Minibinder edits against the repressor MprA

Target, the transcriptional repressor MprA from Megamonas: MENNSRKLSDIYFDLFEIMMTYNHKLWRTAALPLPLNHFAVMYYLFEKENTFATVTELAKHLSISKQQMSPIIDKLVKKEFIKKTCLSKDRRYNQISLSEKGRKFLKEHQQSQRLIFMKCTTDLSNSDTEKFDESVQIVKKMMAKIFEDKK

Starting minibinder: SSHYTFFEALFMFYAFMLRQFAAANPDNKELQKAVKKYLDLSGEDEIDPDKIDKAWKKAFKLYKKIRQ

A model of the two together, with the target as the first chain:
Amino acid sequence: MENNSRKLSDIYFDLFEIMMTYNHKLWRTAALPLPLNHFAVMYYLFEKENTFATVTELAKHLSISKQQMSPIIDKLVKKEFIKKTCLSKDRRYNQISLSEKGRKFLKEHQQSQRLIFMKCTTDLSNSDTEKFDESVQIVKKMMAKIFEDKK
Amino acid sequence: SSHYTFFEALFMFYAFMLRQFAAANPDNKELQKAVKKYLDLSGEDEIDPDKIDKAWKKAFKLYKKIRQ
């Protein structure tokens, strides 16, 4: 069973190598309109629906300092994607919520990103698409076996 | 049940993989520096695909050396 340990190691590095090989093309293809941290703020607010968050809560969620959070908030306010209500002179206690423009932007972004993926995969043959789908289903089953350990 | 798009989830997964690779090789300062550079670039306000690819290729070269 030394062969199984080597195969598991190869699988780990193959997943890593896929990421390493196509990183430039993936970043260019996705053409994200905001950095990941900005999306993380908006998705946190979206998930909470009609709730407000403080800068402290957002910084904790992203595991960054409040100083690092402030420019993210300022940019999102400037874009009108989030709203900031100043309840005190201490900016750490400002209430943050997702605006209607921000909510619409996230929904359109979801649709746009799906279409980008479909466009970049459109030249796959039917046979290759079936193989790709089958491979994804197998990966989903393996992930469930590893992490959901429920029988 | 995630709100993240496919590409966002993929980039978050890649960042996680790089952090794990760096954590597995704590004494390799060159690798630590290369991984940190990539992660810093991926979090900038304006993402430059050419700069991030350069940082990525450096980290990948170091990964290949360690795998040998």
């Amino acid at each position: 069973m030394e062969n199984n340990s080597r195969k598991l190691s190869d699988i780990y590095f193959d997943l890593f190598e896929i990421m390493m090989t196509y990183n430039h093309k993936l970043w260019r293809t996705a053409a994200l309109p905001l950095p990941l941290n900005h999306f993380a703020v908006m998705y946190y607010l979206f998930e909470k629906e009609n709730t407000f968050a403080t800068v402290t809560e957002l910084a904790k969620h992203l595991s960054i300092s409040k100083q690092q959070m402030s420019p993210i908030i300022d940019k999102l306010v400037k874009k009108e994607f989030i709203k900031k209500t100043c309840l005190s002179k201490d900016r750490r206690y400002n209430q943050i919520s997702l605006s209607e423009k921000g909510r619409k932007f996230l929904k359109e972004h979801q649709q746009s990103q799906r279409l980008i993926f479909m466009k970049c995969t459109t030249d796959l043959s039917n046979s290759d698409t079936e193989k790709f789908d089958e491979s994804v289903q197998i990966v989903k089953k393996m992930m469930a076996k590893i992490f959901e350990d429920k029988k | 049940s995630s709100h993240y798009t496919f590409f966002e989830a993929l980039f978050m997964f890649y960042a996680f993989m790089l952090r794990q690779f760096a954590a597995a090789n704590p004494d390799n300062k060159e690798l630590q520096k290369a991984v940190k550079k990539y992660l810093d670039l991926s979090g900038e306000d304006e993402i430059d695909p050419d700069k991030i690819d350069k940082a990525w290729k450096k980290a990948f070269k170091l990964y290949k050396k360690i795998r040998q």

All structures and outcomes here were predicted rather than measured, and real binding may differ.

Trial 1. Y4F removed the hydroxyl from a binder loop tyrosine that rested against target A40 and Y43. With Y4F present, the binder's predicted hold on the target stayed about the same. The phenylalanine kept both partners, suggesting that the ring made these contacts without help from the hydroxyl. The starting design remained the current lead.

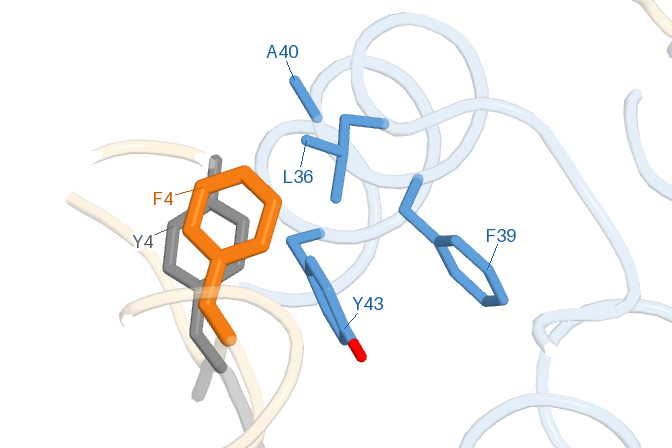
Y4F, with the old side chain in gray, the new one in orange, and target L36, F39, A40 and Y43 in blue. The close-ups each come from a single predicted structure, whose polar contacts are dashed; the discussion ignores those that don't recur across predictions.

Trial 2. D45G removed an acidic side chain from the loop after binder helix 2, where it only grazed target P35, H38 and K75. Note: D45G was expected to strengthen the complex greatly, and it became the current lead. The glycine itself made little contact, but its neighbors engaged. Binder S42 and G43 formed main-chain hydrogen bonds with the backbones of target L36 and N37, respectively, and binder I47 reached target P35. Glycine allows backbone angles that other residues resist, which probably let this stretch settle against the target.

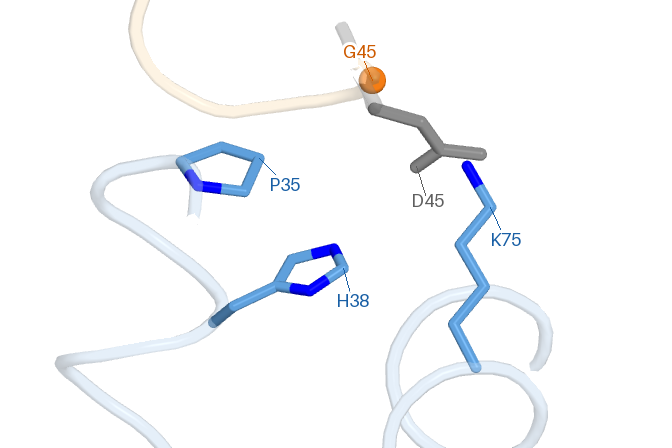
D45G beside target P35, H38 and K75.

Trial 3. S42T+Y63F changed two helices. Binder S42, in helix 2, touched target W27 and hydrogen-bonded to target L36 backbone to backbone, while Y63, in helix 3, lay against target F13. The pair was tried; binding rose, per model, and both edits entered the current lead. T42 kept the serine's contacts, F63 added target F16, and binder M12 reached target A40. Losing the hydroxyl may have suited the aromatic patch of target F13 and F16, but neither edit was tested alone.

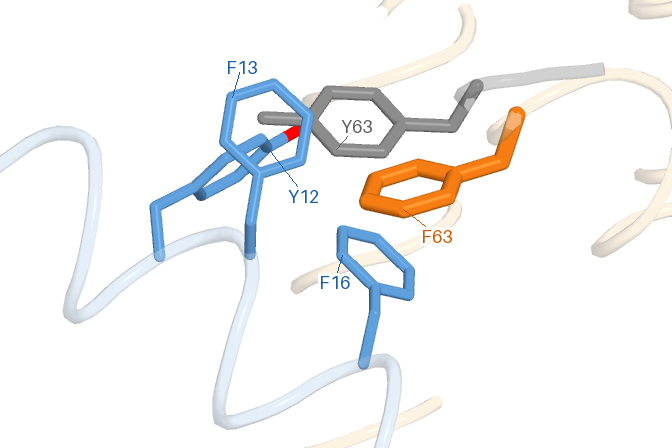
Y63F near target Y12, F13 and F16.

Trial 4. E8Q+E44R replaced two binder glutamates. E8, in helix 1, sat among target L32, F39 and Y43 and hydrogen-bonded to target Y43 and H109. The loop residue E44 hydrogen-bonded to target Q68. The change seemed to hurt predicted binding badly and was dropped. Q8 kept the hydrogen bonds but lost its packing with Y43, and R44 touched Q68 without bonding to it. Binder Y4 and M12 also lost target A40, and M12 lost target L36. Either site may have needed a carboxylate, a strong hydrogen-bond acceptor, though the two effects could not be separated.

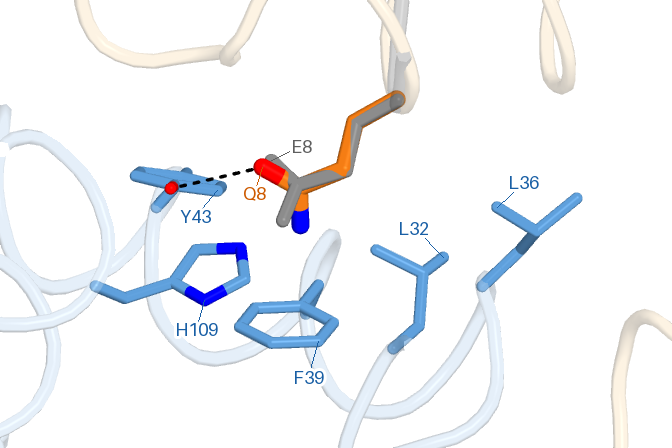
E8Q among target L32, L36, F39, Y43 and H109.

Trial 5. W56V shrank a tryptophan in binder helix 3 that covered target F16, M19, M20 and N23 and hydrogen-bonded to the M19 backbone. The upshot for this variant: it was predicted to bind about as well as the current lead, and it was not kept. Valine reached only M20 and N23, while binder F7 gained target F117. The large ring apparently contributed less than its spread of contacts implied.

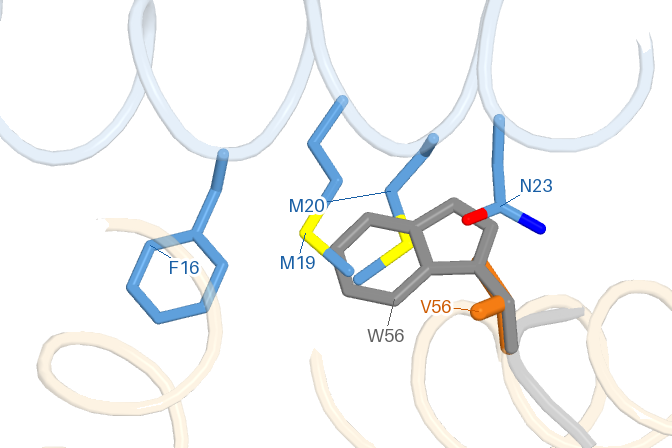
W56V facing target F16, M19, M20 and N23.

Trial 6. W56N put a small polar amide in place of the same tryptophan, over target F16, M19, M20 and N23. Provided W56N was present, the modelled hold on the target tightened, and the edit joined the current lead. N56 hydrogen-bonded to the backbone of target M20 and touched N23. Elsewhere, binder F7 gained target T29 and F117, and binder L10 shifted from target L26 to M19. Since valine had brought no gain, smaller size alone was an unlikely explanation. The site may have preferred a compact side chain that could still bond to the target backbone.

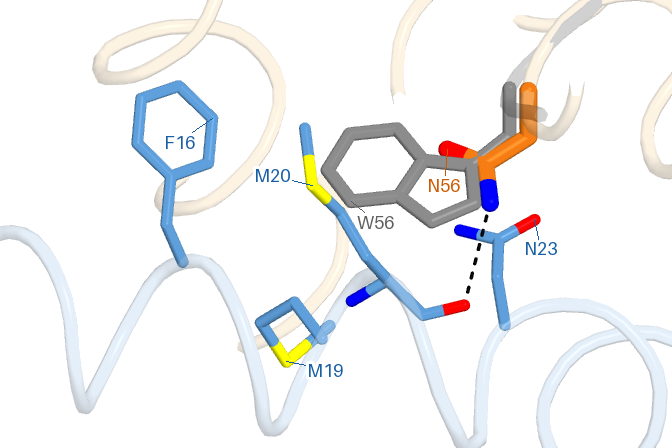
W56N facing target F16, M19, M20 and N23.

Trial 7. F6Y added a hydroxyl to a ring in binder helix 1 that leaned on target F117. Note: F6Y was expected to leave the complex essentially as stable as before, and it was set aside. Y6 kept F117, reached target V136 and hydrogen-bonded to target D133, while the salt bridge from binder R67 to target E17 disappeared. The new bond may only have repaid the cost of taking polar groups out of water.

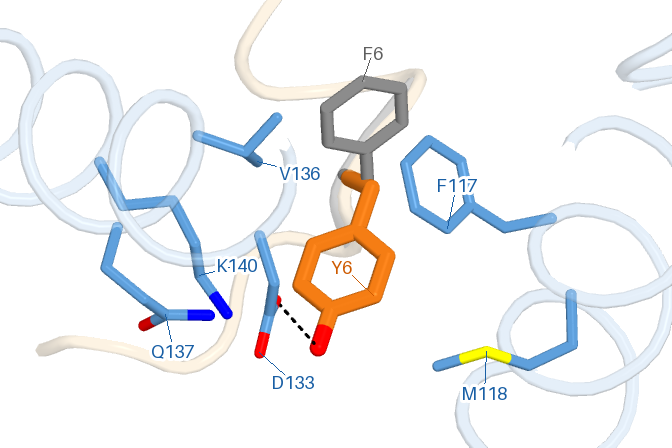
F6Y with target F117, D133 and V136.

Trial 8. T42I made binder position 42 fully hydrophobic, where threonine touched target W27 and shared a backbone hydrogen bond with target L36. Tried T42I; binding held steady, per model, so threonine stayed. Isoleucine preserved these contacts and added packing against L36. The backbone bond, available to serine, threonine and isoleucine alike, plausibly mattered more than extra nonpolar surface.

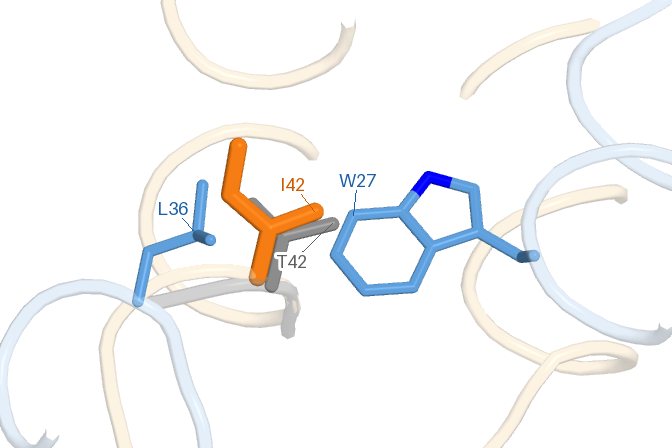
T42I next to target W27 and L36.

Trial 9. F7I+Y14I replaced two rings in binder helix 1 with branched aliphatic side chains. F7 nestled among target L26, T29, A30, I116 and F117, and Y14 lay across target F16, M19 and M20. The change seemed to do severe harm in the prediction and was discarded. I7 made only faint contact with the pocket, and I14 kept M19 and gained target N23 but lost F16 and M20. Isoleucine probably lacked the reach and flat face of the rings. The vacated pocket was a plausible cause, although F7I was never isolated.

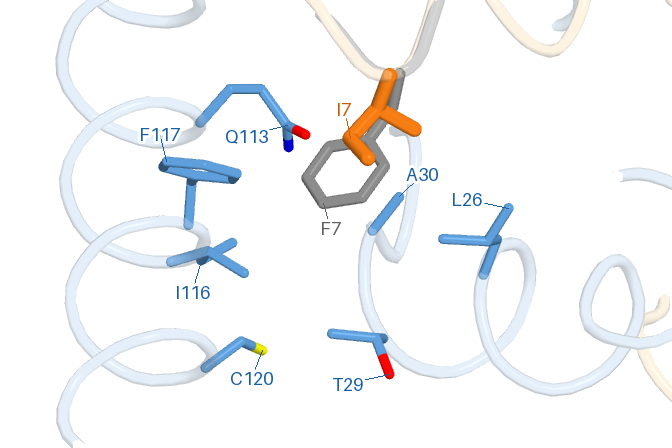
F7I among target L26, T29, A30, I116 and F117.

Trial 10. L10P+F11V altered adjacent residues in binder helix 1. L10 touched target M19, and F11 contacted target L26, W27, A30, L32 and L36. With both edits present, the computed hold on the target loosened, and the current lead stood. P10 kept M19 and added L26, whereas V11 lost A30 and L32. Binder Y4 and E8 also lost target A40 and F39, respectively. Proline lacks the backbone NH that a helix needs and valine is a poor helix former, so a disturbed helix may have mattered as well as the missing ring.

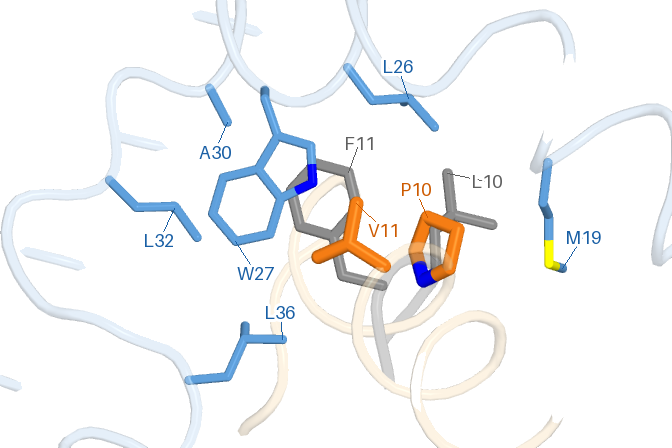
L10P+F11V with target M19, L26, W27, A30, L32 and L36.

Trial 11. Y14F+F21M edited binder helix 1 further along, where Y14 met target F16, M19 and M20, and F21 met target Y12 and F16. Note: the pair was expected to leave the strength of the complex about unchanged, and it was not adopted. F14 retained the tyrosine's partners, while M21 kept only F16. Both the hydroxyl at 14 and the ring at 21 appeared dispensable.

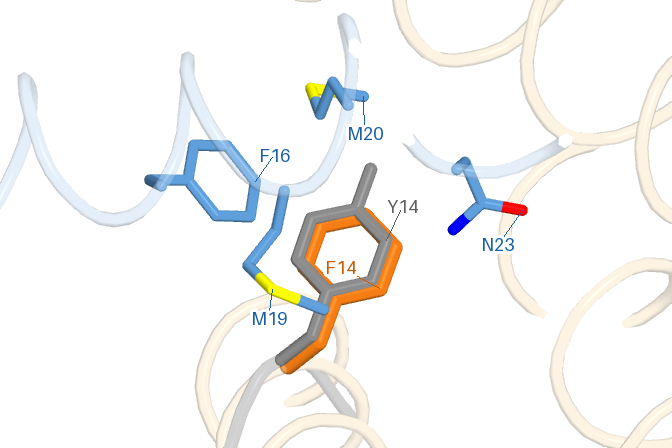
Y14F against target F16, M19, M20 and N23.

Trial 12. R67L removed a charge at the end of binder helix 3, where arginine touched target F13 and formed a salt bridge with target E17. Tried R67L; modelled binding stayed level, and arginine was retained. Leucine still touched F13 but could not pair with E17. The salt bridge was probably worth little, as is common where water competes for the charges.

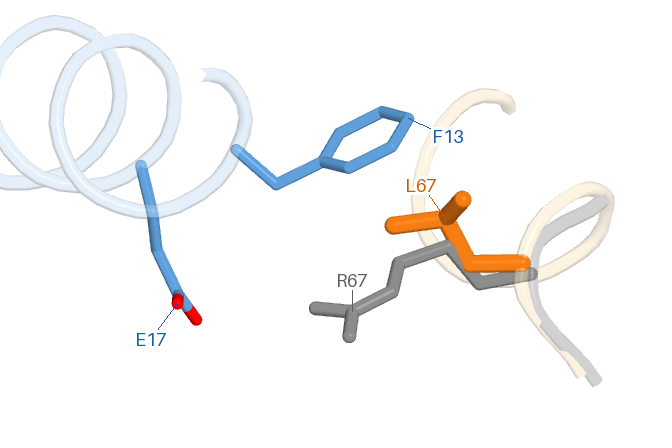
R67L beside target F13 and E17.

Trial 13. Y14F+D53E again removed the hydroxyl from the binder ring over target F16, M19 and M20, and lengthened a helix 3 aspartate that touched target H24. The change seemed to do little to predicted binding and was not carried forward. F14 added target N23, and E53 formed a salt bridge with target R28. Meanwhile, binder D50 lost its hydrogen bond to H24 and binder P49 lost target W27, so gains and losses may have cancelled.

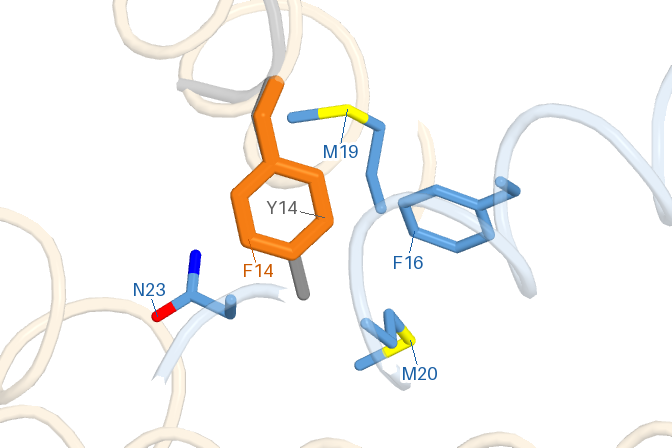
Y14F with target F16, M19, M20 and N23.

Trial 14. F21N+F63L replaced two binder phenylalanines: F21, against target Y12 and F16, and F63, against target F13, F16 and M20. The upshot for this variant: its computed binding about matched that of the current lead, which stayed in place. N21 hydrogen-bonded to Y12 and still touched F16, while L63 kept F16 and M20 but lost F13. This end of the interface appeared tolerant, with leucine perhaps supplying enough hydrophobic surface at 63.

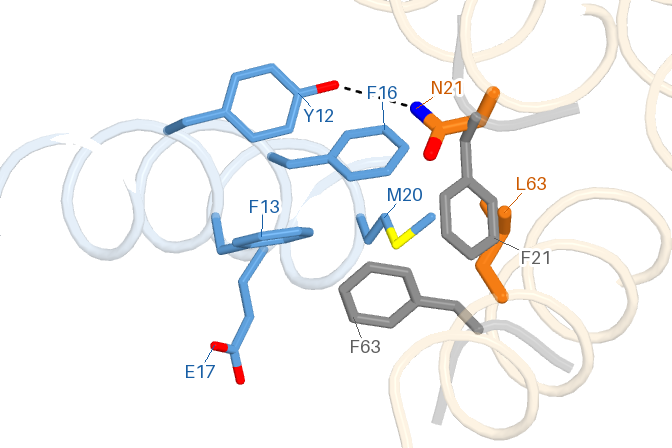
F21N+F63L near target Y12, F13, F16 and M20.

Trial 15. F11G+G43E deleted the binder ring that contacted target L26, W27, A30, L32 and L36, and added a side chain to the helix 2 glycine whose backbone bonded to target N37. Provided both edits were present, the predicted hold stayed about the same, and neither was kept. G11 only brushed L36, while E43 preserved the backbone bond and lay against L36 and N37. Binder E8 and L10 picked up target L36 and L26, respectively. These additions may have compensated, but the contacts did not fully explain why losing such a well-surrounded ring cost so little.

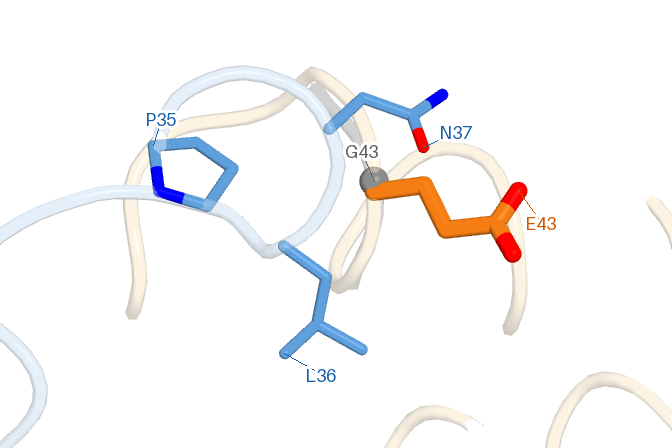
G43E beside target P35, L36 and N37.

Trial 16. F21T+R67Q placed smaller polar residues at binder F21, which touched target Y12 and F16, and binder R67, which touched target F13 and paired with target E17. Note: the complex was expected to be about as strong as before, and the current lead was unchanged. Both new side chains made only marginal contact, and the salt bridge was gone. This agreed with the earlier signs that neither position carried much of the interface.

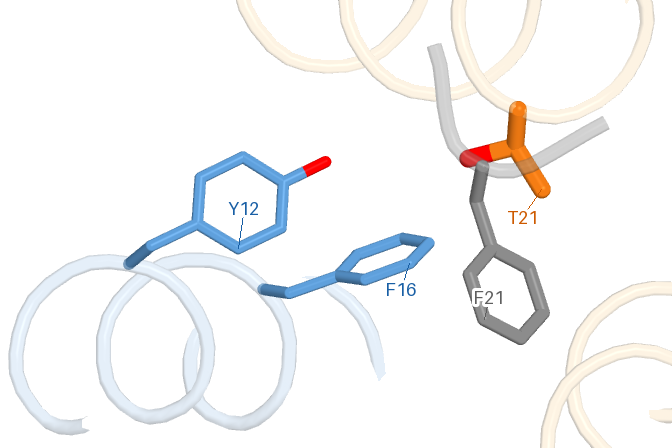
F21T near target Y12 and F16.

Trial 17. Y38K replaced a tyrosine in binder helix 2 that rested on target N23 and hydrogen-bonded to both N23 and target W27. Tried Y38K; binding dropped, per model, and tyrosine stayed. Lysine still bonded to N23 but lost the packing there and the bond to W27. A tyrosine hydroxyl can both donate and accept hydrogen bonds, whereas charged lysine only donates, which probably left the tryptophan NH without its partner.

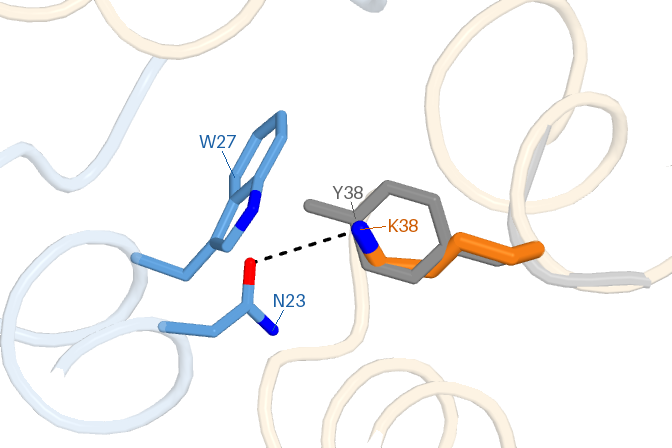
Y38K with target N23 and W27.

Trial 18. M17Y introduced a ring in binder helix 1, where methionine contacted target Y12, L15 and F16 and bonded to Y12 through its backbone. The upshot for this variant: it was predicted to bind about the same and was not taken up. Y17 kept its packing with Y12 and F16 but lost L15 and the hydrogen bond. Contact between aromatic rings may have made up the difference.

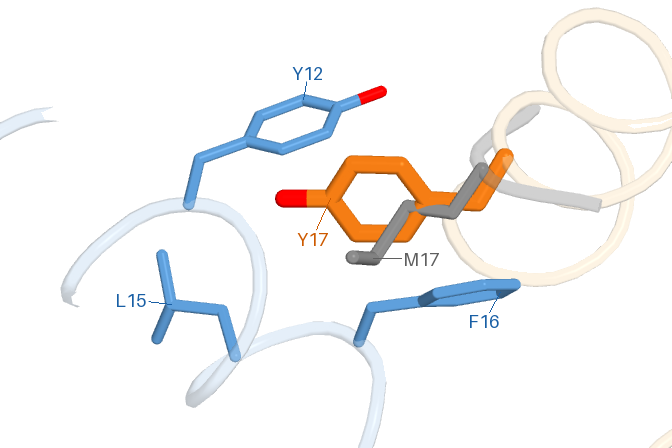
M17Y against target Y12, L15 and F16.

The best design overall carried S42T+D45G+W56N+Y63F. It was predicted to bind far better than the starting design, with a confidently modelled interface.

Final minibinder: SSHYTFFEALFMFYAFMLRQFAAANPDNKELQKAVKKYLDLTGEGEIDPDKIDKANKKAFKLFKKIRQ

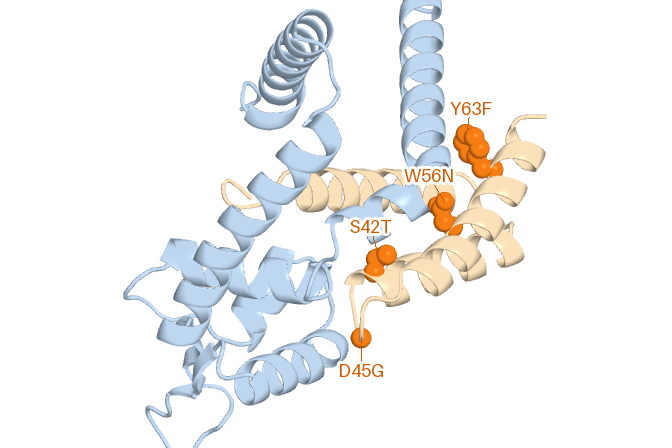
The whole final complex, with the target in pale blue, the binder in pale orange and the side chains that differ from the start as orange spheres.

The predictions favored a binder that laid the hydrophobic face of helix 1 along the target, with an aromatic ring at binder position 7 filling the pocket of target L26, T29, A30, I116 and F117, and tyrosine or phenylalanine at 14 covering target F16, M19 and M20. Among polar contacts, they favored tyrosine at binder 38, bridging target N23 and W27, and glutamates at binder 8 and 44, the first facing target Y43 and H109 and the second target Q68. The evidence for 7 and 14, and for 8 and 44, came only from paired edits.

The predicted gains that could be traced to single edits came from smaller side chains. Glycine at binder 45 apparently let the adjacent backbone pair with target L36 and N37, and asparagine at binder 56 bonded to the backbone of target M20. Threonine at 42 and phenylalanine at 63 helped together. Binder positions 21 and 67 accepted varied chemistry, and extra contacts from tyrosine at 6 or isoleucine at 42 brought no clear benefit.

The predictions disfavored exchanging the binder rings at 7 and 14 for isoleucines, replacing the glutamates at 8 and 44 with glutamine and arginine, putting proline and valine at 10 and 11 within helix 1, and placing lysine at 38.